# Mutations in a nanobody directed at a Roseovarius universal stress protein

A glutamate marked the target site, sharing a loop with a valine and an arginine just beyond an alanine-rich helix. The target was a universal stress protein family protein from Roseovarius, and the binder was a 118-residue nanobody.

Target sequence: MFTHIMVPYNMADREKCAKSIKVAGDLARRHDARMTLVSVAGGINGMVSHSVDEMERLLSAYAAQVGVAERVEVDSRFYDVPDPSVEVDRVLIKAIGDTGADLVVMASHHPGWVEYLVNSHGGRVASHAQVSVFVVRD

Starting nanobody: QVQLQESGGGLVQAGGSLRLSCAASGTISILRVAGWYRQAPGKERELVAGIGRSGSTFYADSVKSRFTISRDNAKNTVYLQMNSLKPEDTAVYYCAATAKGRRFAFYWGQGTQVTVSS

This is the structural model for those sequences.
């Protein structure tokens, strides 16, 4: 069914992504799919105690940890952009193309995000990228 | 079918070193995502170290700086170098790795005993 799952991951807020990563891992095992963790960071808005190279290394190490813990193949992609809050849709669409993902599993940070799915970032991504989107509400 | 076989376990004095090997047989690069787990008597199995598809590594806090995981893709083999061993490292060590194929997710070895005497 699915072959490649993309998981947007916020390195500054790991706890809010934990559930979506477990859901993606479960789906990946059921479908014999691989996973890619995708993080987006920017200079001004990032809580960055590390260089871009160090952020890539940290994300890659976390992908290895998730891969063994969830018993699936996991890799990572890191996108450094000037303002991630403005560019998130563009970056997600680009990442889907770059990874070849056919499913996106993403967290919702707001209780009302599910009600905006059709007219929100998730709905727009699914409509234009020909990809399924699974929104995990905390 | 894919089989994983661990070797290199045994009895060693505290402060000593051991190198565990996990060799895979079968087709395809099974050891792209691989890890070592351990299970001490009366305890749950815990993840000790892992290596991802890109070669990035992860270590449990209890073994950081003492253990090193590595992979030889040409031989389909994963290694765990264990230095400065402590009695609390005593456990059965299990290799686990992904199988690249639509029907397989993860394979386990049968385990190898590591005993560290004080």
């Amino acid at each position: 069914m699915f072959t490649h799952i993309m998981v947007p991951y916020n390195m500054a807020d790991r706890e809010k992504c934990a559930k979506s990563i477990k859901v993606a891992g479960d789906l990946a095992r059921r479908h014999d799919a691989r996973m890619t963790l995708v993080s987006v960071a920017g200079g001004i808005n990032g809580m960055v105690s590390h260089s871009v190279d160090e952020m890539e290394r940290l994300l890659s190490a976390y992908a290895a940890q998730v891969g063994v813990a969830e018993r699936v193949e996991v890799d990572s992609r890191f996108y450094d952009v000037p303002d991630p809050s403005v560019e998130v849709d563009r970056v997600l669409i680009k990442a889907i193309g770059d990874t070849g993902a056919d499913l996106v599993v993403m967290a919702s940070h707001h209780p009302g995000w599910v009600e905006y799915l059709v007219n929100s970032h998730g709905g727009r991504v699914a409509s234009h990228a020909q990809v399924s989107v699974f929104v995990v509400r905390d | 079918q894919v089989q994983l076989q661990e070797s290199g376990g045994g009895l060693v004095q505290a402060g000593g070193s051991l190198r565990l090997s996990c060799a895979a047989s079968g087709t395809i690069s099974i050891l792209r995502v691989a890890g070592w787990y351990r299970q001490a008597p009366g305890k749950e199995r815990e993840l000790v170290a892992g290596i991802g598809r890109s070669g990035s590594t992860f270590y449990a806090d209890s073994v950081k700086s003492r253990f090193t995981i590595s992979r030889d893709n040409a031989k389909n083999t994963v290694y765990l170098q264990m230095n400065s061993l402590k009695p609390e490292d005593t456990a059965v060590y299990y290799c686990a790795a992904t199988a690249k194929g639509r029907r397989f997710a993860f394979y386990w070895g049968q385990g190898t005993q590591v005993t560290v005497s004080s």

All structures and effects on binding were computed from predictions of the complex, and none was measured. Numbering is sequential along each chain and follows no antibody scheme. Every mutation was made in the nanobody's complementarity-determining regions (CDRs), and each design was built on the running best. Initially this was the starting nanobody, which could not be placed on the target with confidence.

## p.Ala34Tyr and p.Ser56Gln

In the p.Ala34Tyr and p.Ser56Gln variant, predicted recognition of the target was poorer than in the running best. The mutations added an aromatic ring to CDR1 and a longer polar side chain to CDR2. Neither parent nor variant had a reliable placement, so contacts could not explain the decline.

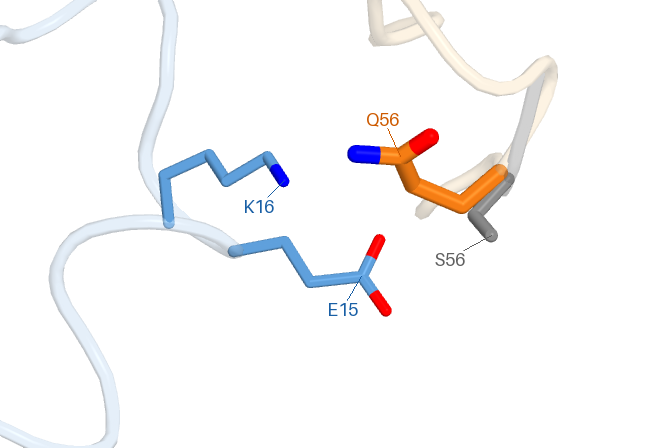
Site of p.Ser56Gln with the old binder laid onto the new pose, showing the old side chain in gray, the new in orange, and target Glu15 and Lys16 in blue. Each close-up shows one of several predicted models, with close polar atoms joined by dashes; the description keeps to bonds found in a majority of the models.

## p.Ser56Glu and p.Gly101Ser

The effect of p.Ser56Glu with p.Gly101Ser was to reduce predicted binding. CDR2 gained a negative charge and CDR3 lost a flexible glycine, but the binding mode remained uncertain and both mutations were dropped.

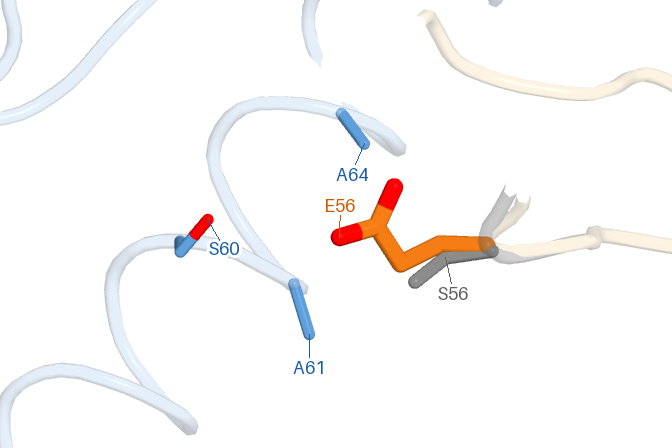
Site of p.Ser56Glu with target Ser60, Ala61 and Ala64, the old binder laid onto the new pose.

## p.Gly101Ala and p.Arg102Lys

With p.Gly101Ala and p.Arg102Lys, the modelled hold of the binder on the target loosened. These adjacent CDR3 mutations added a methyl group and exchanged one positive side chain for another. No dependable complex emerged to show why such mild changes were unfavorable.

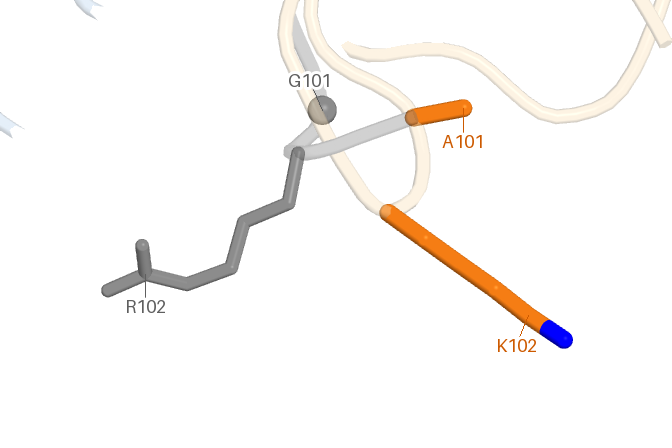
Sites of p.Gly101Ala and p.Arg102Lys, the old binder laid onto the new pose, with no target residue near enough to draw.

## p.Ser56Asp and p.Phe106Leu

The design carrying p.Ser56Asp and p.Phe106Leu was predicted to underperform the running best. It put a short acidic side chain in CDR2 and replaced a CDR3 ring with a branched aliphatic group. Its orientation on the target was unresolved, as was the cause of the loss.

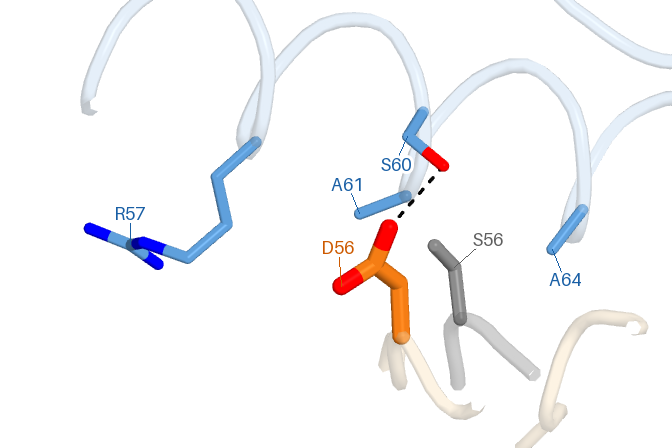
Site of p.Ser56Asp with target Arg57, Ser60, Ala61 and Ala64.

## p.Val33Thr and p.Phe58Tyr

In the p.Val33Thr and p.Phe58Tyr variant, computed recognition fell below that of the running best. Each mutation introduced a hydroxyl with little change of shape, one in CDR1 and one in CDR2. There were no trustworthy contacts, and the two effects could not be separated.

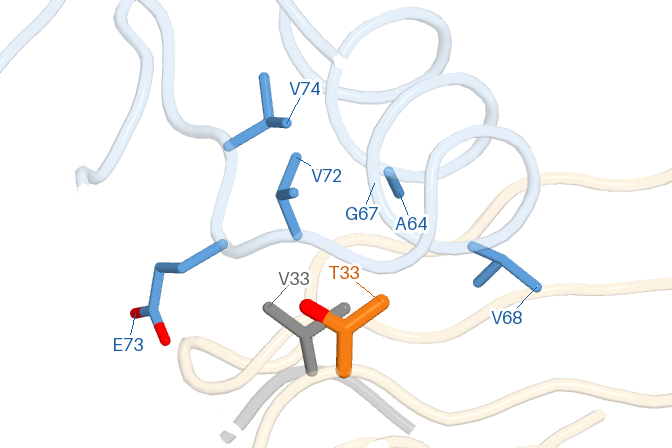
Site of p.Val33Thr with target residues including Gly67, Val68 and Glu73.

## p.Arg32Lys and p.Phe106Pro

Together, p.Arg32Lys and p.Phe106Pro reduced predicted binding. Lysine kept the positive charge in CDR1, whereas proline removed an aromatic group and restricted the CDR3 backbone. The complex was again too uncertain to supply an explanation.

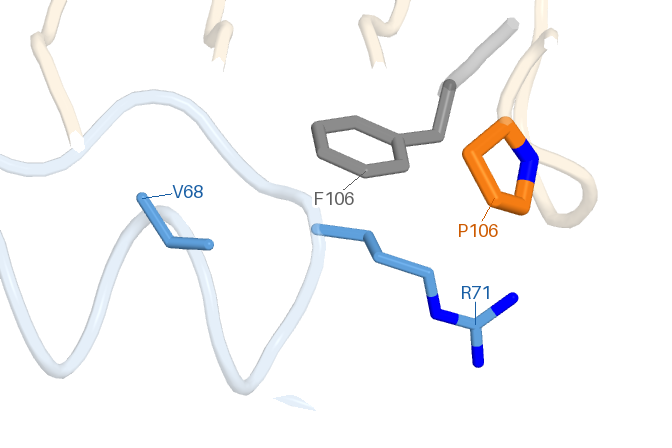
Site of p.Phe106Pro with target Val68 and Arg71.

## p.Arg53His and p.Gly101His

With p.Arg53His and p.Gly101His, the binder's predicted grip weakened. A long cation in CDR2 gave way to a shorter, mostly neutral ring, and the same ring replaced a glycine in CDR3. No interface could be assigned, and the starting nanobody remained the running best.

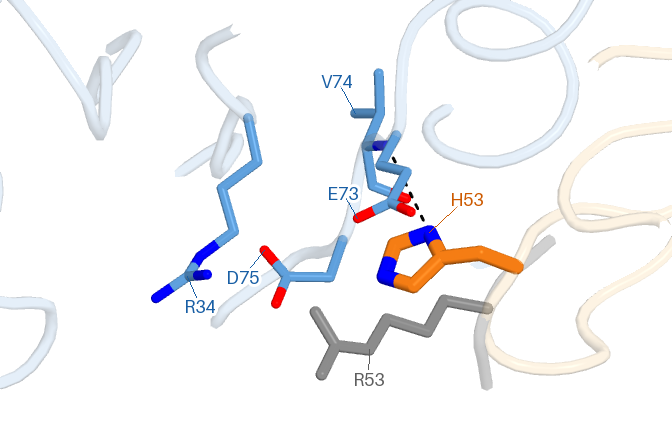
Site of p.Arg53His with target Arg34, Glu73, Val74 and Asp75.

## p.Ser56Ala and p.Thr98Leu

The design carrying p.Ser56Ala and p.Thr98Leu was predicted to outperform the running best by a wide margin. Unlike its parent, it took up a well-defined position. Binder Ala56 in CDR2 rested against target Ser60 in the helix, and binder Leu98 in CDR3 met target Val72 in the following loop.

Both mutations replaced a hydroxyl-bearing side chain with a nonpolar one. Leucine plausibly gave the valine a hydrophobic partner, while alanine was small enough to lie close to the helix, although neither was tested alone. Both were carried forward.

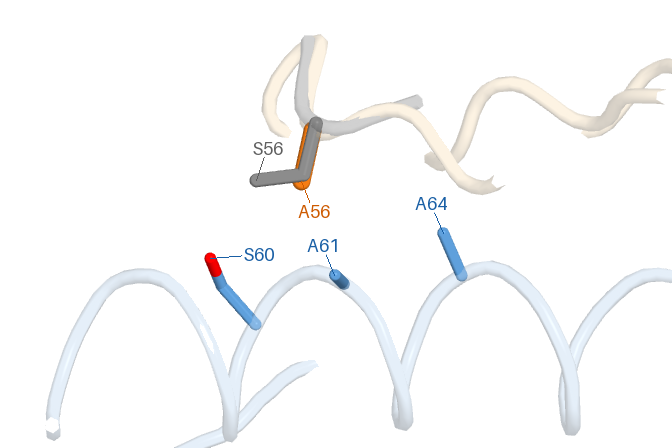
Site of p.Ser56Ala with target Ser60, Ala61 and Ala64.

## p.Arg32Leu and p.Phe58Tyr

In the p.Arg32Leu and p.Phe58Tyr variant, predicted recognition improved over the running best. Binder Arg32 had formed a salt bridge with target Glu73, which Leu32 only grazed. Binder Phe58 had lain against target Gln65, and Tyr58 covered both Ala64 and Gln65.

The lost bridge may have been dispensable because binder Arg53 also paired with Glu73, and broader packing on the helix may have helped. However, p.Phe58Tyr had earlier been part of a poorer design, so any benefit could depend on its background. Both mutations entered the running best.

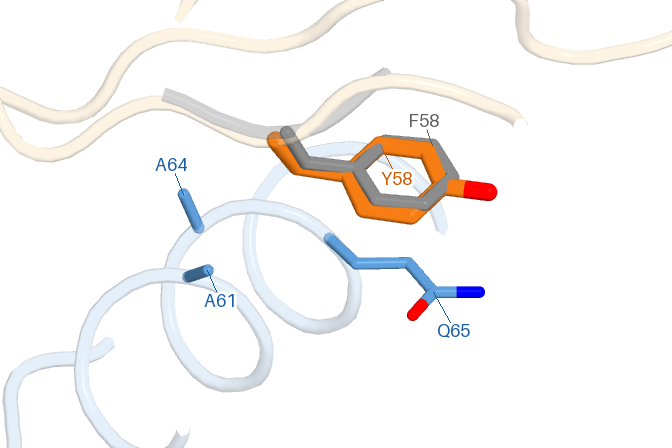
Site of p.Phe58Tyr with target Ala61, Ala64 and Gln65.

## p.Leu32Glu and p.Arg53Lys

The effect of p.Leu32Glu with p.Arg53Lys was to reduce predicted binding sharply. In the parent, binder Leu32 brushed target Glu73 and binder Arg53 formed a salt bridge with it, but the variant had no reliable placement. Glu32 may have repelled the target carboxylate, and lysine may have lacked the reach and hydrogen-bonding geometry of arginine. Neither mutation was kept.

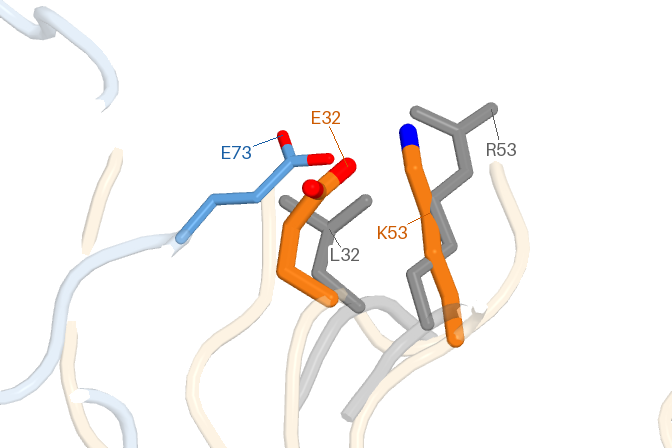
Sites of p.Leu32Glu and p.Arg53Lys with target Glu73, the variant laid onto the earlier design's pose.

## p.Thr57Ile and p.Phe106Tyr

With p.Thr57Ile and p.Phe106Tyr, the modelled hold on the target loosened. In CDR2, Ile57 made only glancing contact with target Ala61 and Ala64, as threonine had. In CDR3, Tyr106 leaned on target Arg71, as phenylalanine had. These unchanged contacts did not account for the decline, and the pair was discarded.

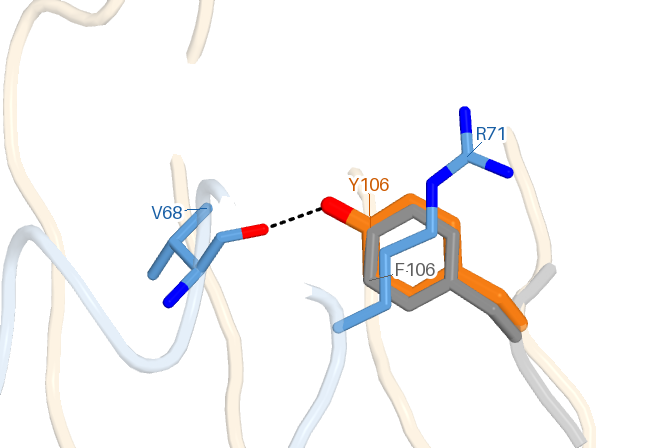
Site of p.Phe106Tyr with target Val68 and Arg71.

## p.Leu32Thr and p.Tyr58Lys

The design carrying p.Leu32Thr and p.Tyr58Lys was predicted to fall far short of the running best, and its binding mode became uncertain. Binder Leu32 had scarcely reached target Glu73, whereas binder Tyr58 had lain across target Ala64 and Gln65. Putting a flexible cation in place of a ring on that uncharged patch was the likelier cause, though Thr32 could have contributed.

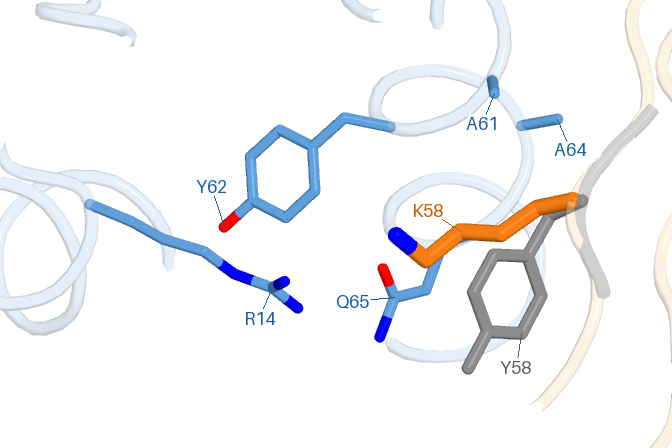
Site of p.Tyr58Lys with target residues including Tyr62, Ala64 and Gln65, the variant laid onto the earlier design's pose.

## p.Val33Leu and p.Leu98His

In the p.Val33Leu and p.Leu98His variant, computed recognition was far poorer than in the running best. Binder Val33 had nestled against target Gly67, Val68 and Glu73, and binder Leu98 against target Val72, but the variant could not be positioned reliably. The larger Leu33 may have crowded the end of the helix, and polar histidine was probably a worse partner for valine.

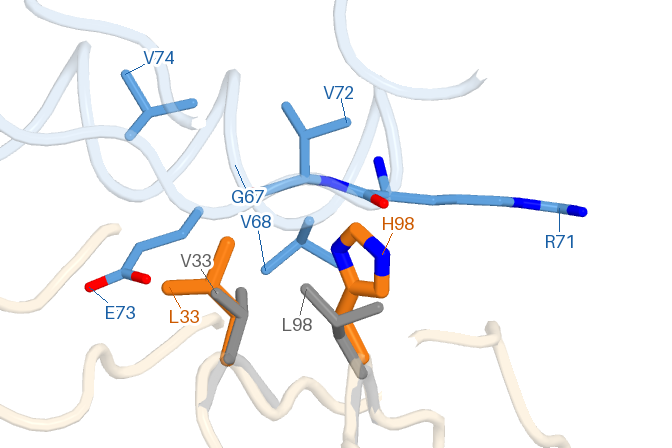
Sites of p.Val33Leu and p.Leu98His with target residues including Gly67, Val68, Val72 and Glu73, the variant laid onto the earlier design's pose.

## p.Val33Ile and p.Arg53Gln

Together, p.Val33Ile and p.Arg53Gln greatly reduced predicted binding and left no well-defined complex. Neutral glutamine could not reproduce the salt bridge from binder Arg53 to target Glu73. Isoleucine also added bulk where binder Val33 had fitted against target Gly67, Val68 and Glu73. Either mutation, or both, could have been responsible.

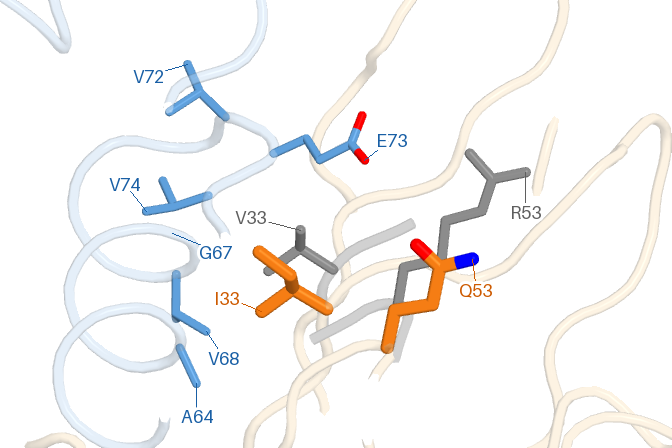
Sites of p.Val33Ile and p.Arg53Gln with target residues including Gly67, Val68 and Glu73.

## p.Ala56Phe and p.Phe106Tyr

With p.Ala56Phe and p.Phe106Tyr, the predicted hold loosened greatly. Binder Ala56 had contacted target Ser60 and binder Phe106 target Arg71, whereas the variant's placement was doubtful. Tyr106 had earlier accompanied a smaller loss while keeping its contact, which suggested that a bulky ring at position 56, close to the helix, did more of the harm. The running best was unchanged.

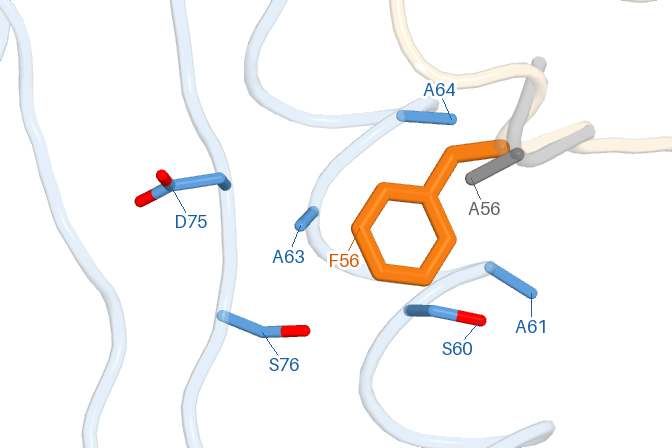
Site of p.Ala56Phe with target residues including Ser60, Ala61 and Ala64, the variant laid onto the earlier design's pose.

## p.Ala99Ile and p.Gly101Gln

The design carrying p.Ala99Ile and p.Gly101Gln was predicted to outperform the running best. Neither CDR3 position touched the target consistently, before or after mutation. New contacts appeared instead at target Asp32, in a separate loop. Binder Arg103 packed against it and formed a salt bridge, and binder Phe104 made a backbone hydrogen bond to it.

A β-branched isoleucine and the loss of a glycine may have favored a CDR3 conformation that presented these residues. Other replacements of Gly101 had occurred in poorer designs on the starting background, so removing the glycine was not shown to be sufficient. Both mutations were retained.

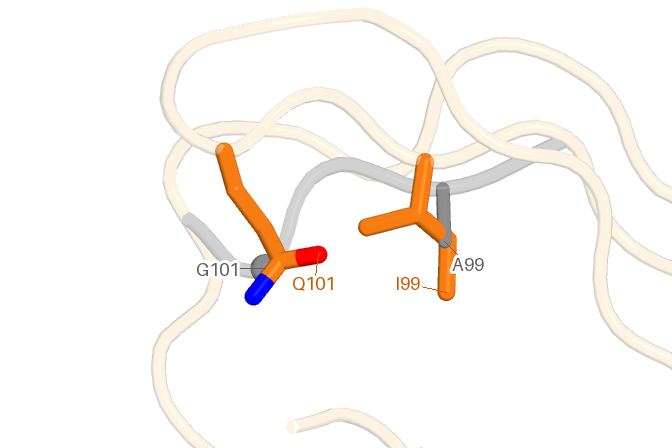
Sites of p.Ala99Ile and p.Gly101Gln, with no target residue near enough to draw.

## Combined mutations and the target's preferences

The best design overall combined p.Arg32Leu, p.Ser56Ala, p.Phe58Tyr, p.Thr98Leu, p.Ala99Ile and p.Gly101Gln. It had a confidently modelled interface and was predicted to bind far better than the starting nanobody.

Final nanobody: QVQLQESGGGLVQAGGSLRLSCAASGTISILLVAGWYRQAPGKERELVAGIGRSGATYYADSVKSRFTISRDNAKNTVYLQMNSLKPEDTAVYYCAALIKQRRFAFYWGQGTQVTVSS

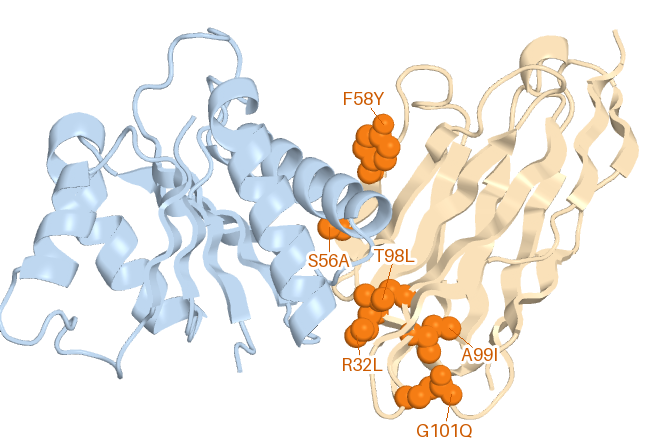
The final complex, with the target in pale blue, the binder in pale orange and side chains that differ from the start as orange spheres.

Along the target helix, the predictions favored close, largely nonpolar packing. This came from a small alanine at binder position 56 against target Ser60, an aromatic ring at 58 over Ala64 and Gln65, and valine at 33 against Gly67, Val68 and the nearby Glu73. Binder framework residues Tyr37 and Leu47 also covered target Val68.

At the target loops, they favored a hydrophobic leucine at binder position 98 against Arg71 and Val72, and phenylalanine at 106 against Arg71. Binder Arg53 and Arg103 complemented target Glu73 and Asp32, respectively, and binder Phe104 added packing and a backbone hydrogen bond at Asp32.

The predictions disfavored designs with bulky or acidic residues at binder position 56, glutamate at 32, lysine at 58 or histidine at 98, as well as every design that replaced Val33, Arg53 or Phe106. Because mutations were always made in pairs, these preferences at single positions remained inferences.